# Fitting a nanobody to the helix and tail of CutA

A binder that covers a mixed surface has to bury its hydrophobic groups while leaving its charged groups either water or a polar partner. That was the problem at this site on the divalent-cation tolerance protein CutA from Pseudomonadota, which combined a charge-rich helix, nonpolar strand residues and a proline-rich C-terminal tail.

Target sequence: MAVIAVLTNLPDSETAFNLAREVVHLRLAACANVLAPATSFYRWEGREEQATEVPVLIKSTPECYVRLESAIRKLHPYSLPEIIAWPLEGSPAYLRWVEQECQPEGAAVPKP

Starting nanobody: EVQLVESGGGLVQAGGSLRLSCVASGIDFDTAALAWYRQPPGNERDWVATISRFGPHYADSVKGRFTVSRDNAKNTLYLQMNSLEPEDTATYYCWDYFSEIWGQGTLVTVSS

Modelled complex:
């Protein structure tokens, strides 16, 4: 399993664009698609709620996942952000490109 | 307060084995994202291994020789190092991606 998709929903386009740009810049993802707004229905603190959100679909690797999740948590305005992931299959050339663009090893080694 | 404490380092002959431990406190260990890094003398810190929900991941230089694992009951991350080589000489650090805390490190010296 060499490629994963990661989905997160942001409250607005500006936040979604910033997140998408940053995860690609850091080489934690090969691609991040900012999708059309969605209507989310959910329960929160005992209430049924509805919100407009902007989905961001991220193509990355299992090796980058932990650093990717960390970056999303820092950039996401919610206290409990949606961050879900699943394995992808697809054309070999595309999957190889995703693997080549992602840097799991120390692209931004944390300094002491 | 988050603390990571490494132990198990020491002097070992080439071809030998060591097991390092990193005991974590102040974090939810079951959901933590933890990694091993190492800093050879006079060099920068390099990634060694990470364990996540997608499994263990290793730097190319240690694949097949090192195994990362964890014991959630003891809040402990392990690094089993086999077939040690002089180039494995380094201070080994535990890192938590989410809290961004380093341990103080444990020195491994591999003599020829």
């Amino acid at each position: 399993m060499a490629v994963i998709a990661v989905l997160t929903n942001l409250p607005d386009s500006e936040t979604a664009f910033n997140l998408a740009r940053e995860v690609v810049h850091l080489r934690l993802a090969a691609c991040a698609n900012v999708l059309a707004p969605a209507t989310s229905f959910y329960r929160w603190e005992g209430r049924e709620e509805q919100a407009t959100e902007v989905p961001v679909l991220i193509k990355s690797t299992p090796e980058c996942y932990v650093r990717l999740e960390s970056a999303i948590r820092k950039l996401h305005p919610y206290s409990l952000p949606e961050i879900i992931a699943w394995p992808l299959e697809g054309s070999p050339a595309y999957l190889r490109w995703v693997e080549q663009e992602c840097q799991p090893e120390g692209a931004a080694v944390p300094k002491p | 307060e988050v603390q990571l404490v490494e132990s198990g380092g020491g002097l070992v002959q080439a071809g030998g084995s060591l097991r390092l431990s990193c005991v974590a406190s102040g974090i939810d260990f079951d959901t933590a994202a933890l990694a091993w890094y190492r800093q050879p003398p006079g060099n920068e810190r390099d990634w060694v291994a990470t364990i996540s929900r997608f499994g263990p991941h290793y730097a190319d230089s240690v694949k097949g020789r090192f195994t990362v694992s964890r014991d959630n009951a003891k809040n402990t991350l392990y690094l089993q190092m086999n077939s040690l080589e002089p180039e494995d000489t380094a201070t080994y650090y535990c890192w938590d991606y989410f809290s961004e805390i380093w341990g103080q490190g444990t020195l491994v010296t591999v003599s020829s």

All structures and binding effects described here were computational predictions, with no experimental measurements behind them. In each round a script made replacements in the best design so far, called the parent. Numbering is sequential along each chain and follows no antibody scheme.

## The CDR loops against the helix

Round 1 combined A33I in CDR1 with T50S in CDR2 and gave a large predicted loss. Both original side chains had rested against target V66. The variant could not be placed reliably, so crowding by isoleucine and loss of threonine's methyl group remained only possible causes.

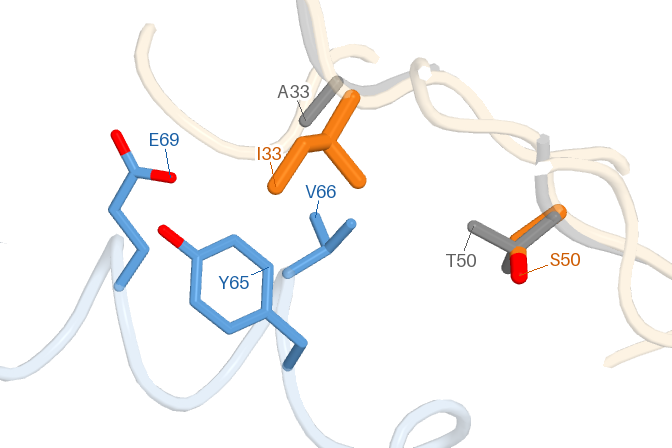
A33I and T50S near target Y65, V66 and E69, with old side chains in gray, new ones in orange and target residues in blue. These views use one predicted model apiece and draw its polar contacts as dashes; the text counts only contacts that most of the models share.

T50N and Y97R, in round 2, brought a large predicted loss. In the parent, T50 touched target V66, while Y97 of CDR3 lay against target V66 and R67. An arginine might have been repelled by R67, but no dependable pose emerged to support that idea.

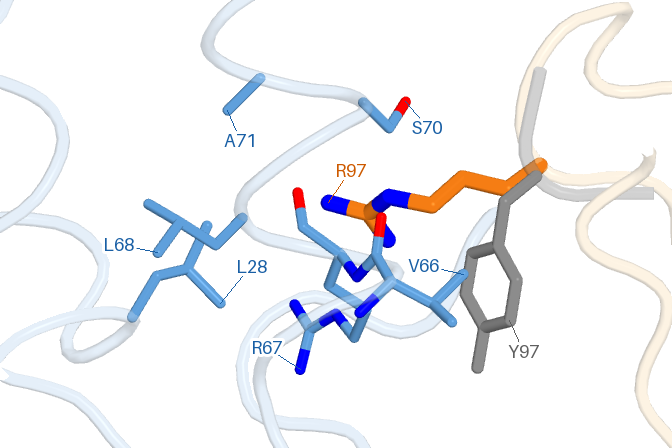
Y97R near target V66, R67 and S70.

Round 3 tried E100D in CDR3, and the result was a predicted loss. E100 had formed a salt bridge with target K74. Aspartate keeps the charge but is one carbon shorter, so reach may have mattered, although the variant's placement was uncertain.

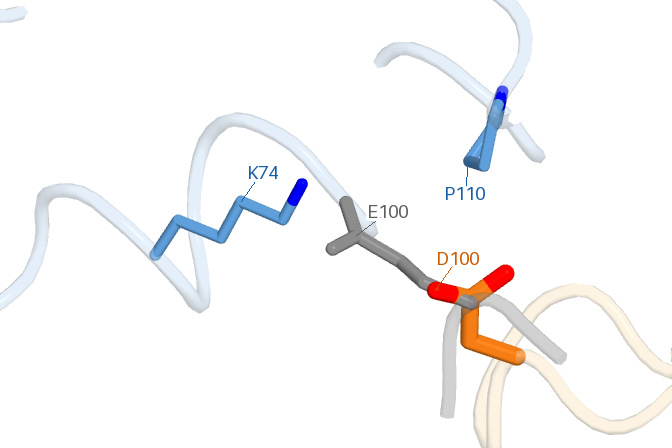
E100D with target K74 and P110.

In round 4, Y97F produced a predicted loss. Besides its ring contacts, Y97 had hydrogen-bonded through backbone to target S70. Removing the hydroxyl need not have broken any of these, and without a reliable new pose the result went unexplained.

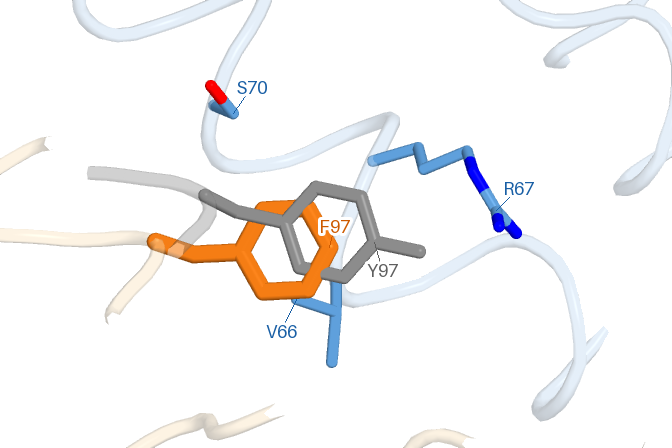
Y97F beside target V66, R67 and S70.

The replacement in round 5 was E100G, and the predicted loss was large. Glycine could not supply the salt bridge to target K74 and may also have loosened the loop. The binding geometry was unresolved.

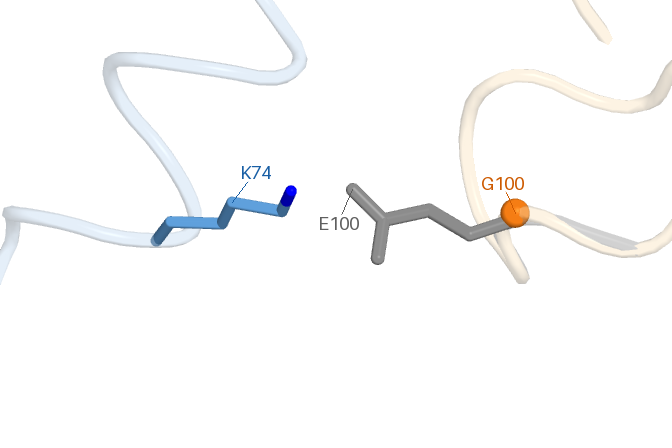
E100G opposite target K74.

Round 6 paired A33K with F98Y, for a large predicted loss. A long, charged side chain replaced the alanine beside target V66, and a hydroxyl was added to the CDR3 ring that had covered target E69, S70 and R73. No trustworthy pose resulted, and the two effects could not be separated.

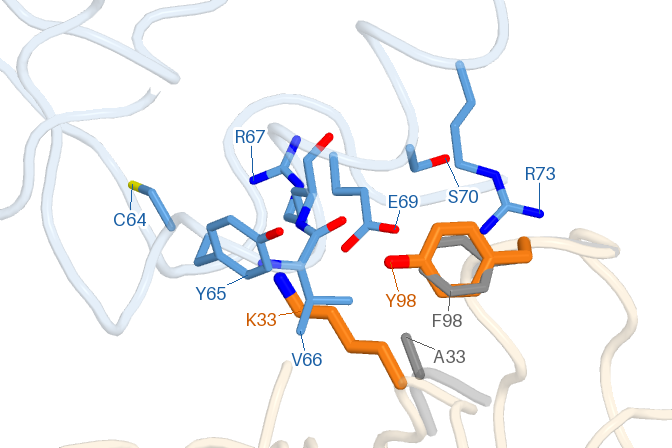
A33K and F98Y near target V66, E69, S70 and R73.

With W95V and F98E, round 7 ended in a predicted loss. Binder W95 had leaned on P110 in the target's tail, and F98 had adjoined target E69. Lost aromatic surface and repulsion between acids were both plausible, though the modelled complex was too uncertain to show either.

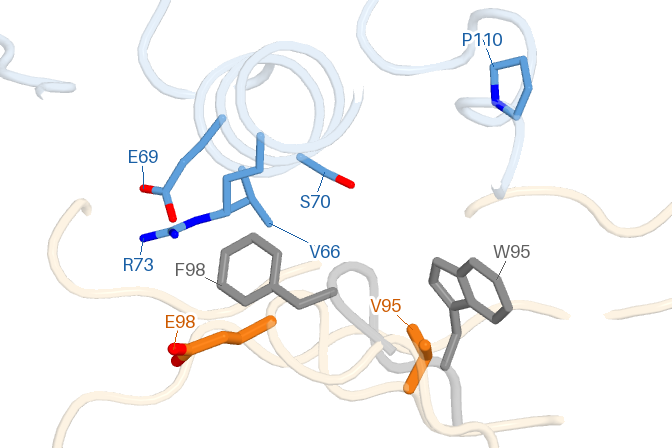
W95V and F98E with target E69, S70, R73 and P110.

Round 8 introduced F54S and H57D into CDR2 and returned a large predicted loss. F54 had nestled among target I4, P62, Y65 and A85, with H57 against target P62 and E63. Serine would probably underfill that hydrophobic patch, and aspartate might repel E63, but there was no credible pose to inspect. The starting nanobody remained the parent.

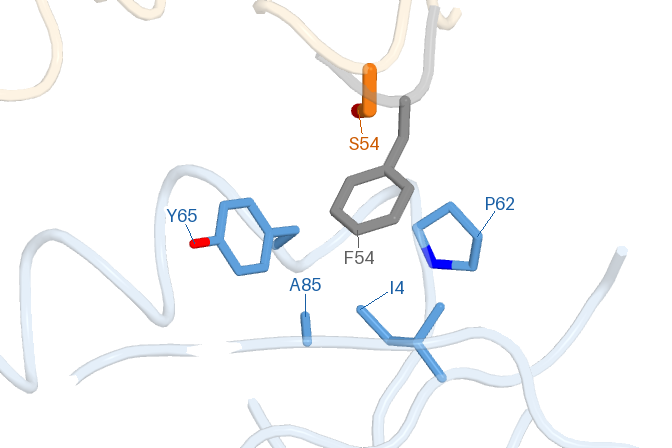
F54S among target I4, P62, Y65 and A85.

## CDR3 and the neighboring loops

Round 9 joined Y97F to F98Y, giving a predicted gain and a new parent. F97 stayed against target V66 and R67, while its backbone hydrogen bond moved from target S70 to R73. Y98 hydrogen-bonded to target E69. Because Y97F alone had been unfavorable, F98Y evidently made the difference in this pairing, perhaps through that new bond.

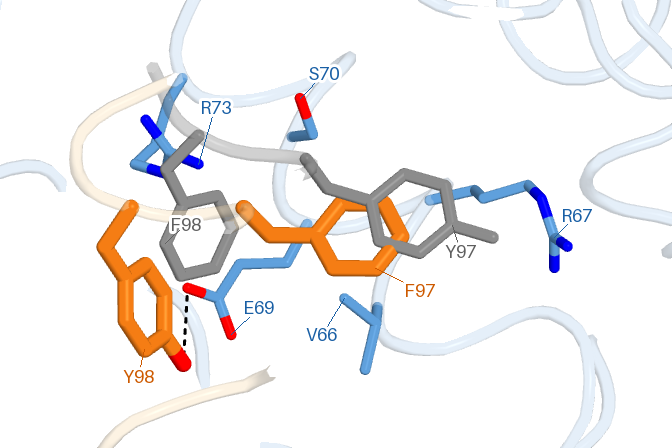
Y97F and F98Y along target V66, R67, E69, S70 and R73.

F97W followed in round 10 and was carried forward with a predicted gain. Tryptophan kept the phenylalanine's contacts and also reached target S70 and P110. Its larger ring system probably helped by spanning helix and tail, since a flat aromatic face suits a proline ring.

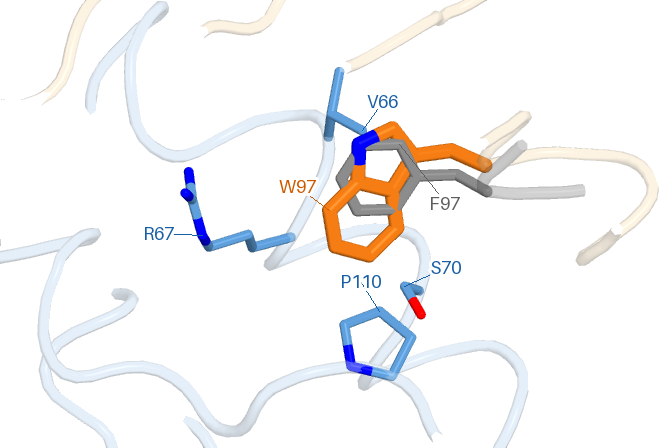
F97W with target V66, R67, S70 and P110.

In round 11, R53I and Y98N yielded a predicted gain, and both were kept. R53 in CDR2 had lacked a consistent partner, whereas I53 met target Y65. Binder position 98 exchanged its hydrogen bond to target E69 for one to S70. The nanobody also shifted, so that its Y37 bonded to the backbone of target A108 and its D60 no longer sat near the like charge of target E105. Any of these changes could have contributed.

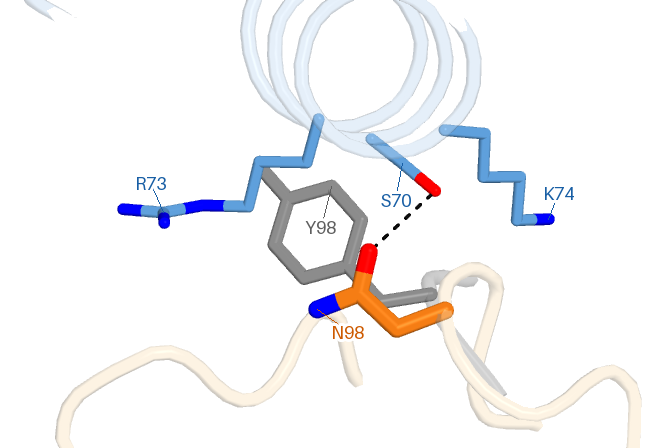
Y98N near target S70, R73 and K74.

Round 12 made three replacements, S52T, W97F and N98R, at a predicted loss. W97 had contacted target R67, A108 and P110, but in the altered pose F97 faced target E63, P104 and E105. R98 lay against target V66 without the bond to S70, and T52 firmed up a marginal contact with target P62. Binder W47 left the tail, suggesting that the new contacts did not repay those surrendered.

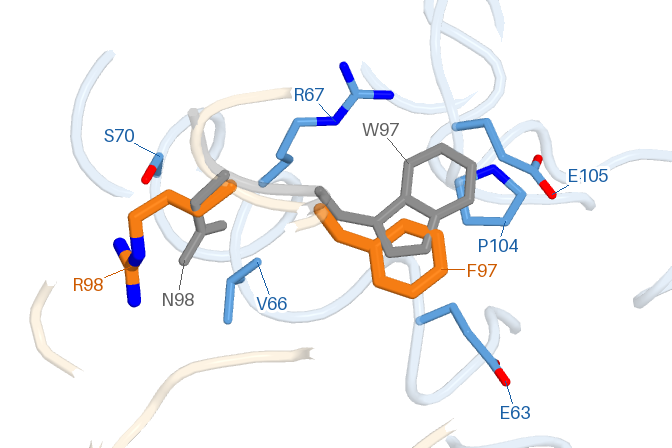
W97F and N98R with target E63, V66, R67, S70, P104 and E105.

T31S, A33G and H57N together gave a predicted gain in round 13 and entered the parent. H57 had engaged target P62 and E63, whereas N57 hydrogen-bonded to target E105 in the tail. The smaller S31 and G33 only grazed the helix, and binder N98 lost its bond to target S70. The new link to E105 may have helped, but no replacement was tested alone.

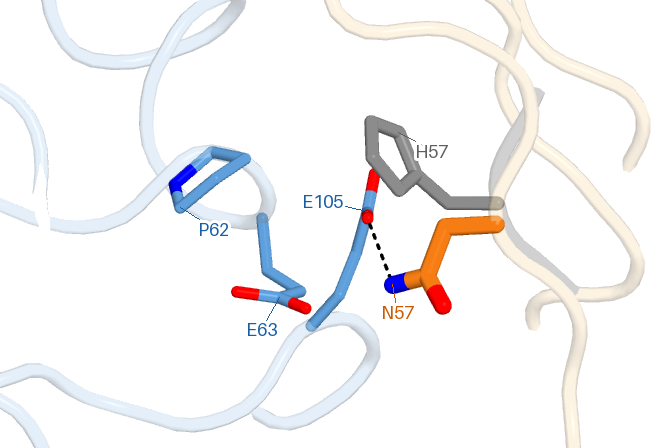
H57N with target P62, E63 and E105.

Round 14 tested N98L, which delivered a large predicted gain and was retained. The asparagine had by then only brushed the helix, while leucine settled against target S70 and R73. Arginine has a hydrocarbon stem beneath its charged tip, so a nonpolar neighbor may have suited it better than an amide lacking a partner. Binder S31 also gained contact with R73, and W97 traded a backbone hydrogen bond to target S70 for one to K74.

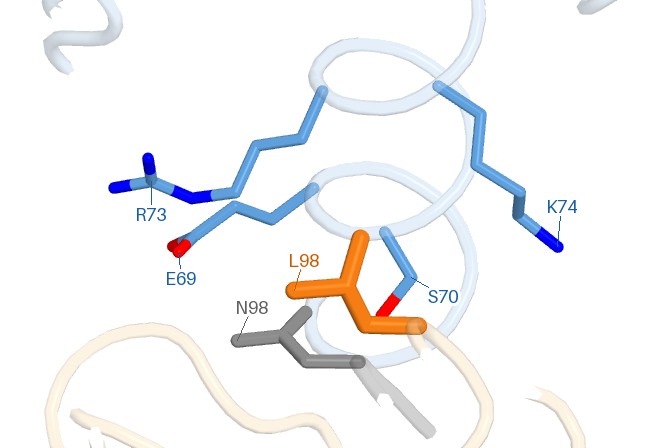
N98L beside target E69, S70, R73 and K74.

## Around target V66 and R73

T50Y, in round 15, led to a large predicted loss. Threonine had touched target V66 and hydrogen-bonded to target E105. Tyrosine bonded instead to the backbone of target P62 and E63, and binder N57 also lost its bond to E105. The bulky ring seemed to disrupt a polar arrangement worth more than the bonds it added.

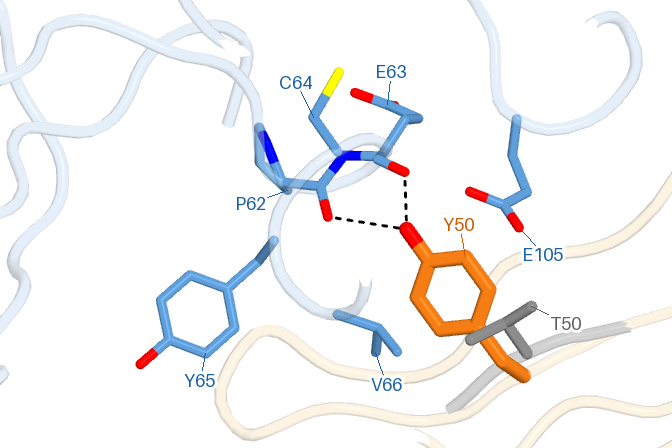
T50Y near target P62, E63, V66 and E105.

For S31R in round 16, the predicted loss was large. Serine had sat against target R73, but arginine found no lasting contact, possibly because the two positive charges repelled each other. Hydrogen bonds from binder N57 to target E105 and from binder W97 to target K74 disappeared as well.

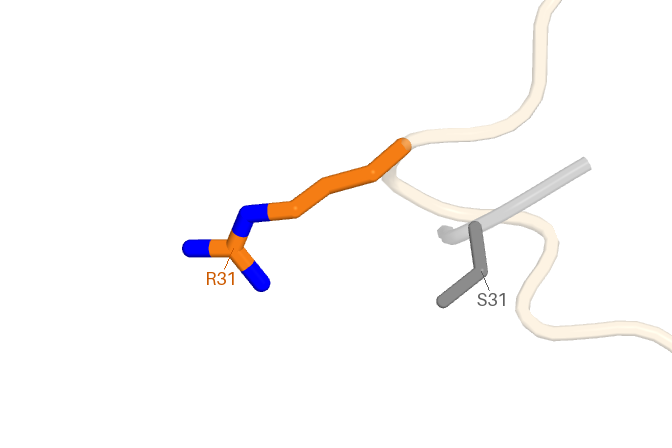
S31R, with no target residue near enough to be drawn.

Round 17 coupled W97I with L98Y and showed a large predicted loss. I97 lay along target V66, E69 and S70, giving up tryptophan's contacts with R67 and P110, while Y98 touched target E69 and R73. The nanobody moved, and its T50 lost the bond to target E105. Breaking the bridge between helix and tail was a plausible cause, though neither replacement was isolated.

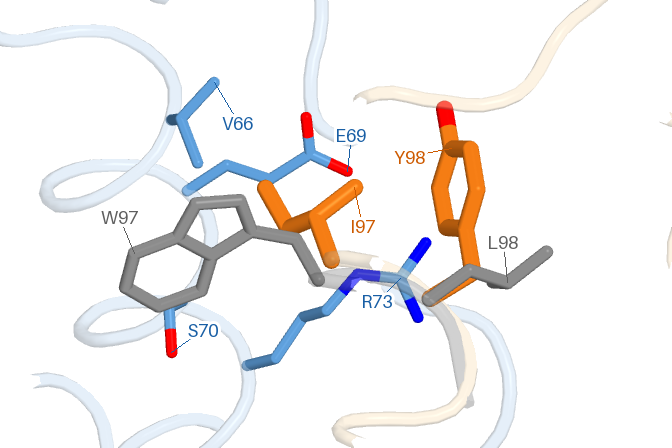
W97I and L98Y along target V66, E69, S70 and R73.

In round 18, L98W resulted in a predicted loss. Tryptophan kept leucine's contact with target R73 but not with S70, and binder S31 parted from R73. The larger side chain apparently fitted this stretch of helix less well.

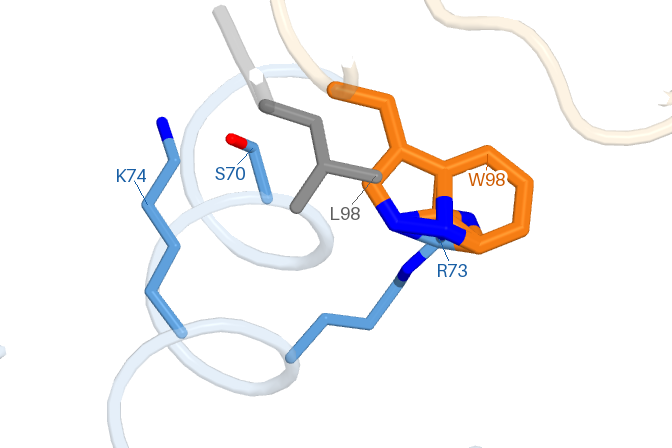
L98W beside target S70, R73 and K74.

## The whole interface

The best design was the parent established in round 14, carrying T31S, A33G, R53I, H57N, Y97W and F98L relative to the start. It showed a large predicted gain over the starting nanobody, and its interface was modelled with confidence.

Final nanobody: EVQLVESGGGLVQAGGSLRLSCVASGIDFDSAGLAWYRQPPGNERDWVATISIFGPNYADSVKGRFTVSRDNAKNTLYLQMNSLEPEDTATYYCWDWLSEIWGQGTLVTVSS

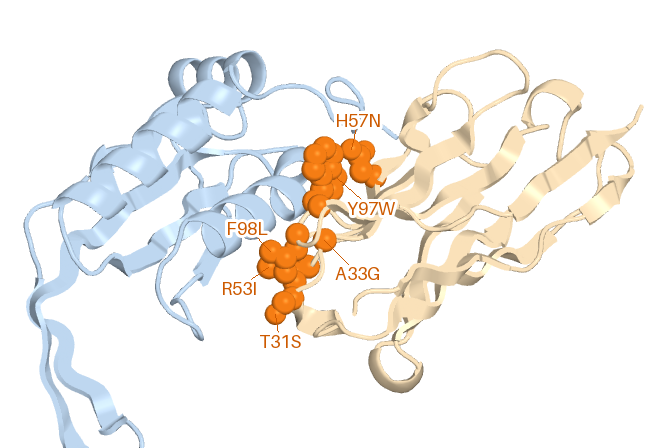
The final complex, with CutA in pale blue, the nanobody in pale orange and side chains that differ from the start as orange spheres.

In CDR3, the predictions favored tryptophan at 97 to span target R67 and P110, a medium-sized nonpolar leucine at 98 against target S70 and R73, and glutamate at 100 to reach target K74. In CDR2, the favored design placed hydrophobic I53 and F54 on the patch around target Y65, with compact, polar T50 and N57 bonding to target E105. The evidence for binder positions 53, 54 and 57 came only from combined replacements. Binder W95 and framework residues Y37, R45, W47 and W102 lined the target's tail, although those framework positions were never varied.

The predictions favored small side chains at binder positions 31 and, less certainly, 33. They argued against arginine at 31, tyrosine at 50, tryptophan at 98, and shortening or removing the acid at 100.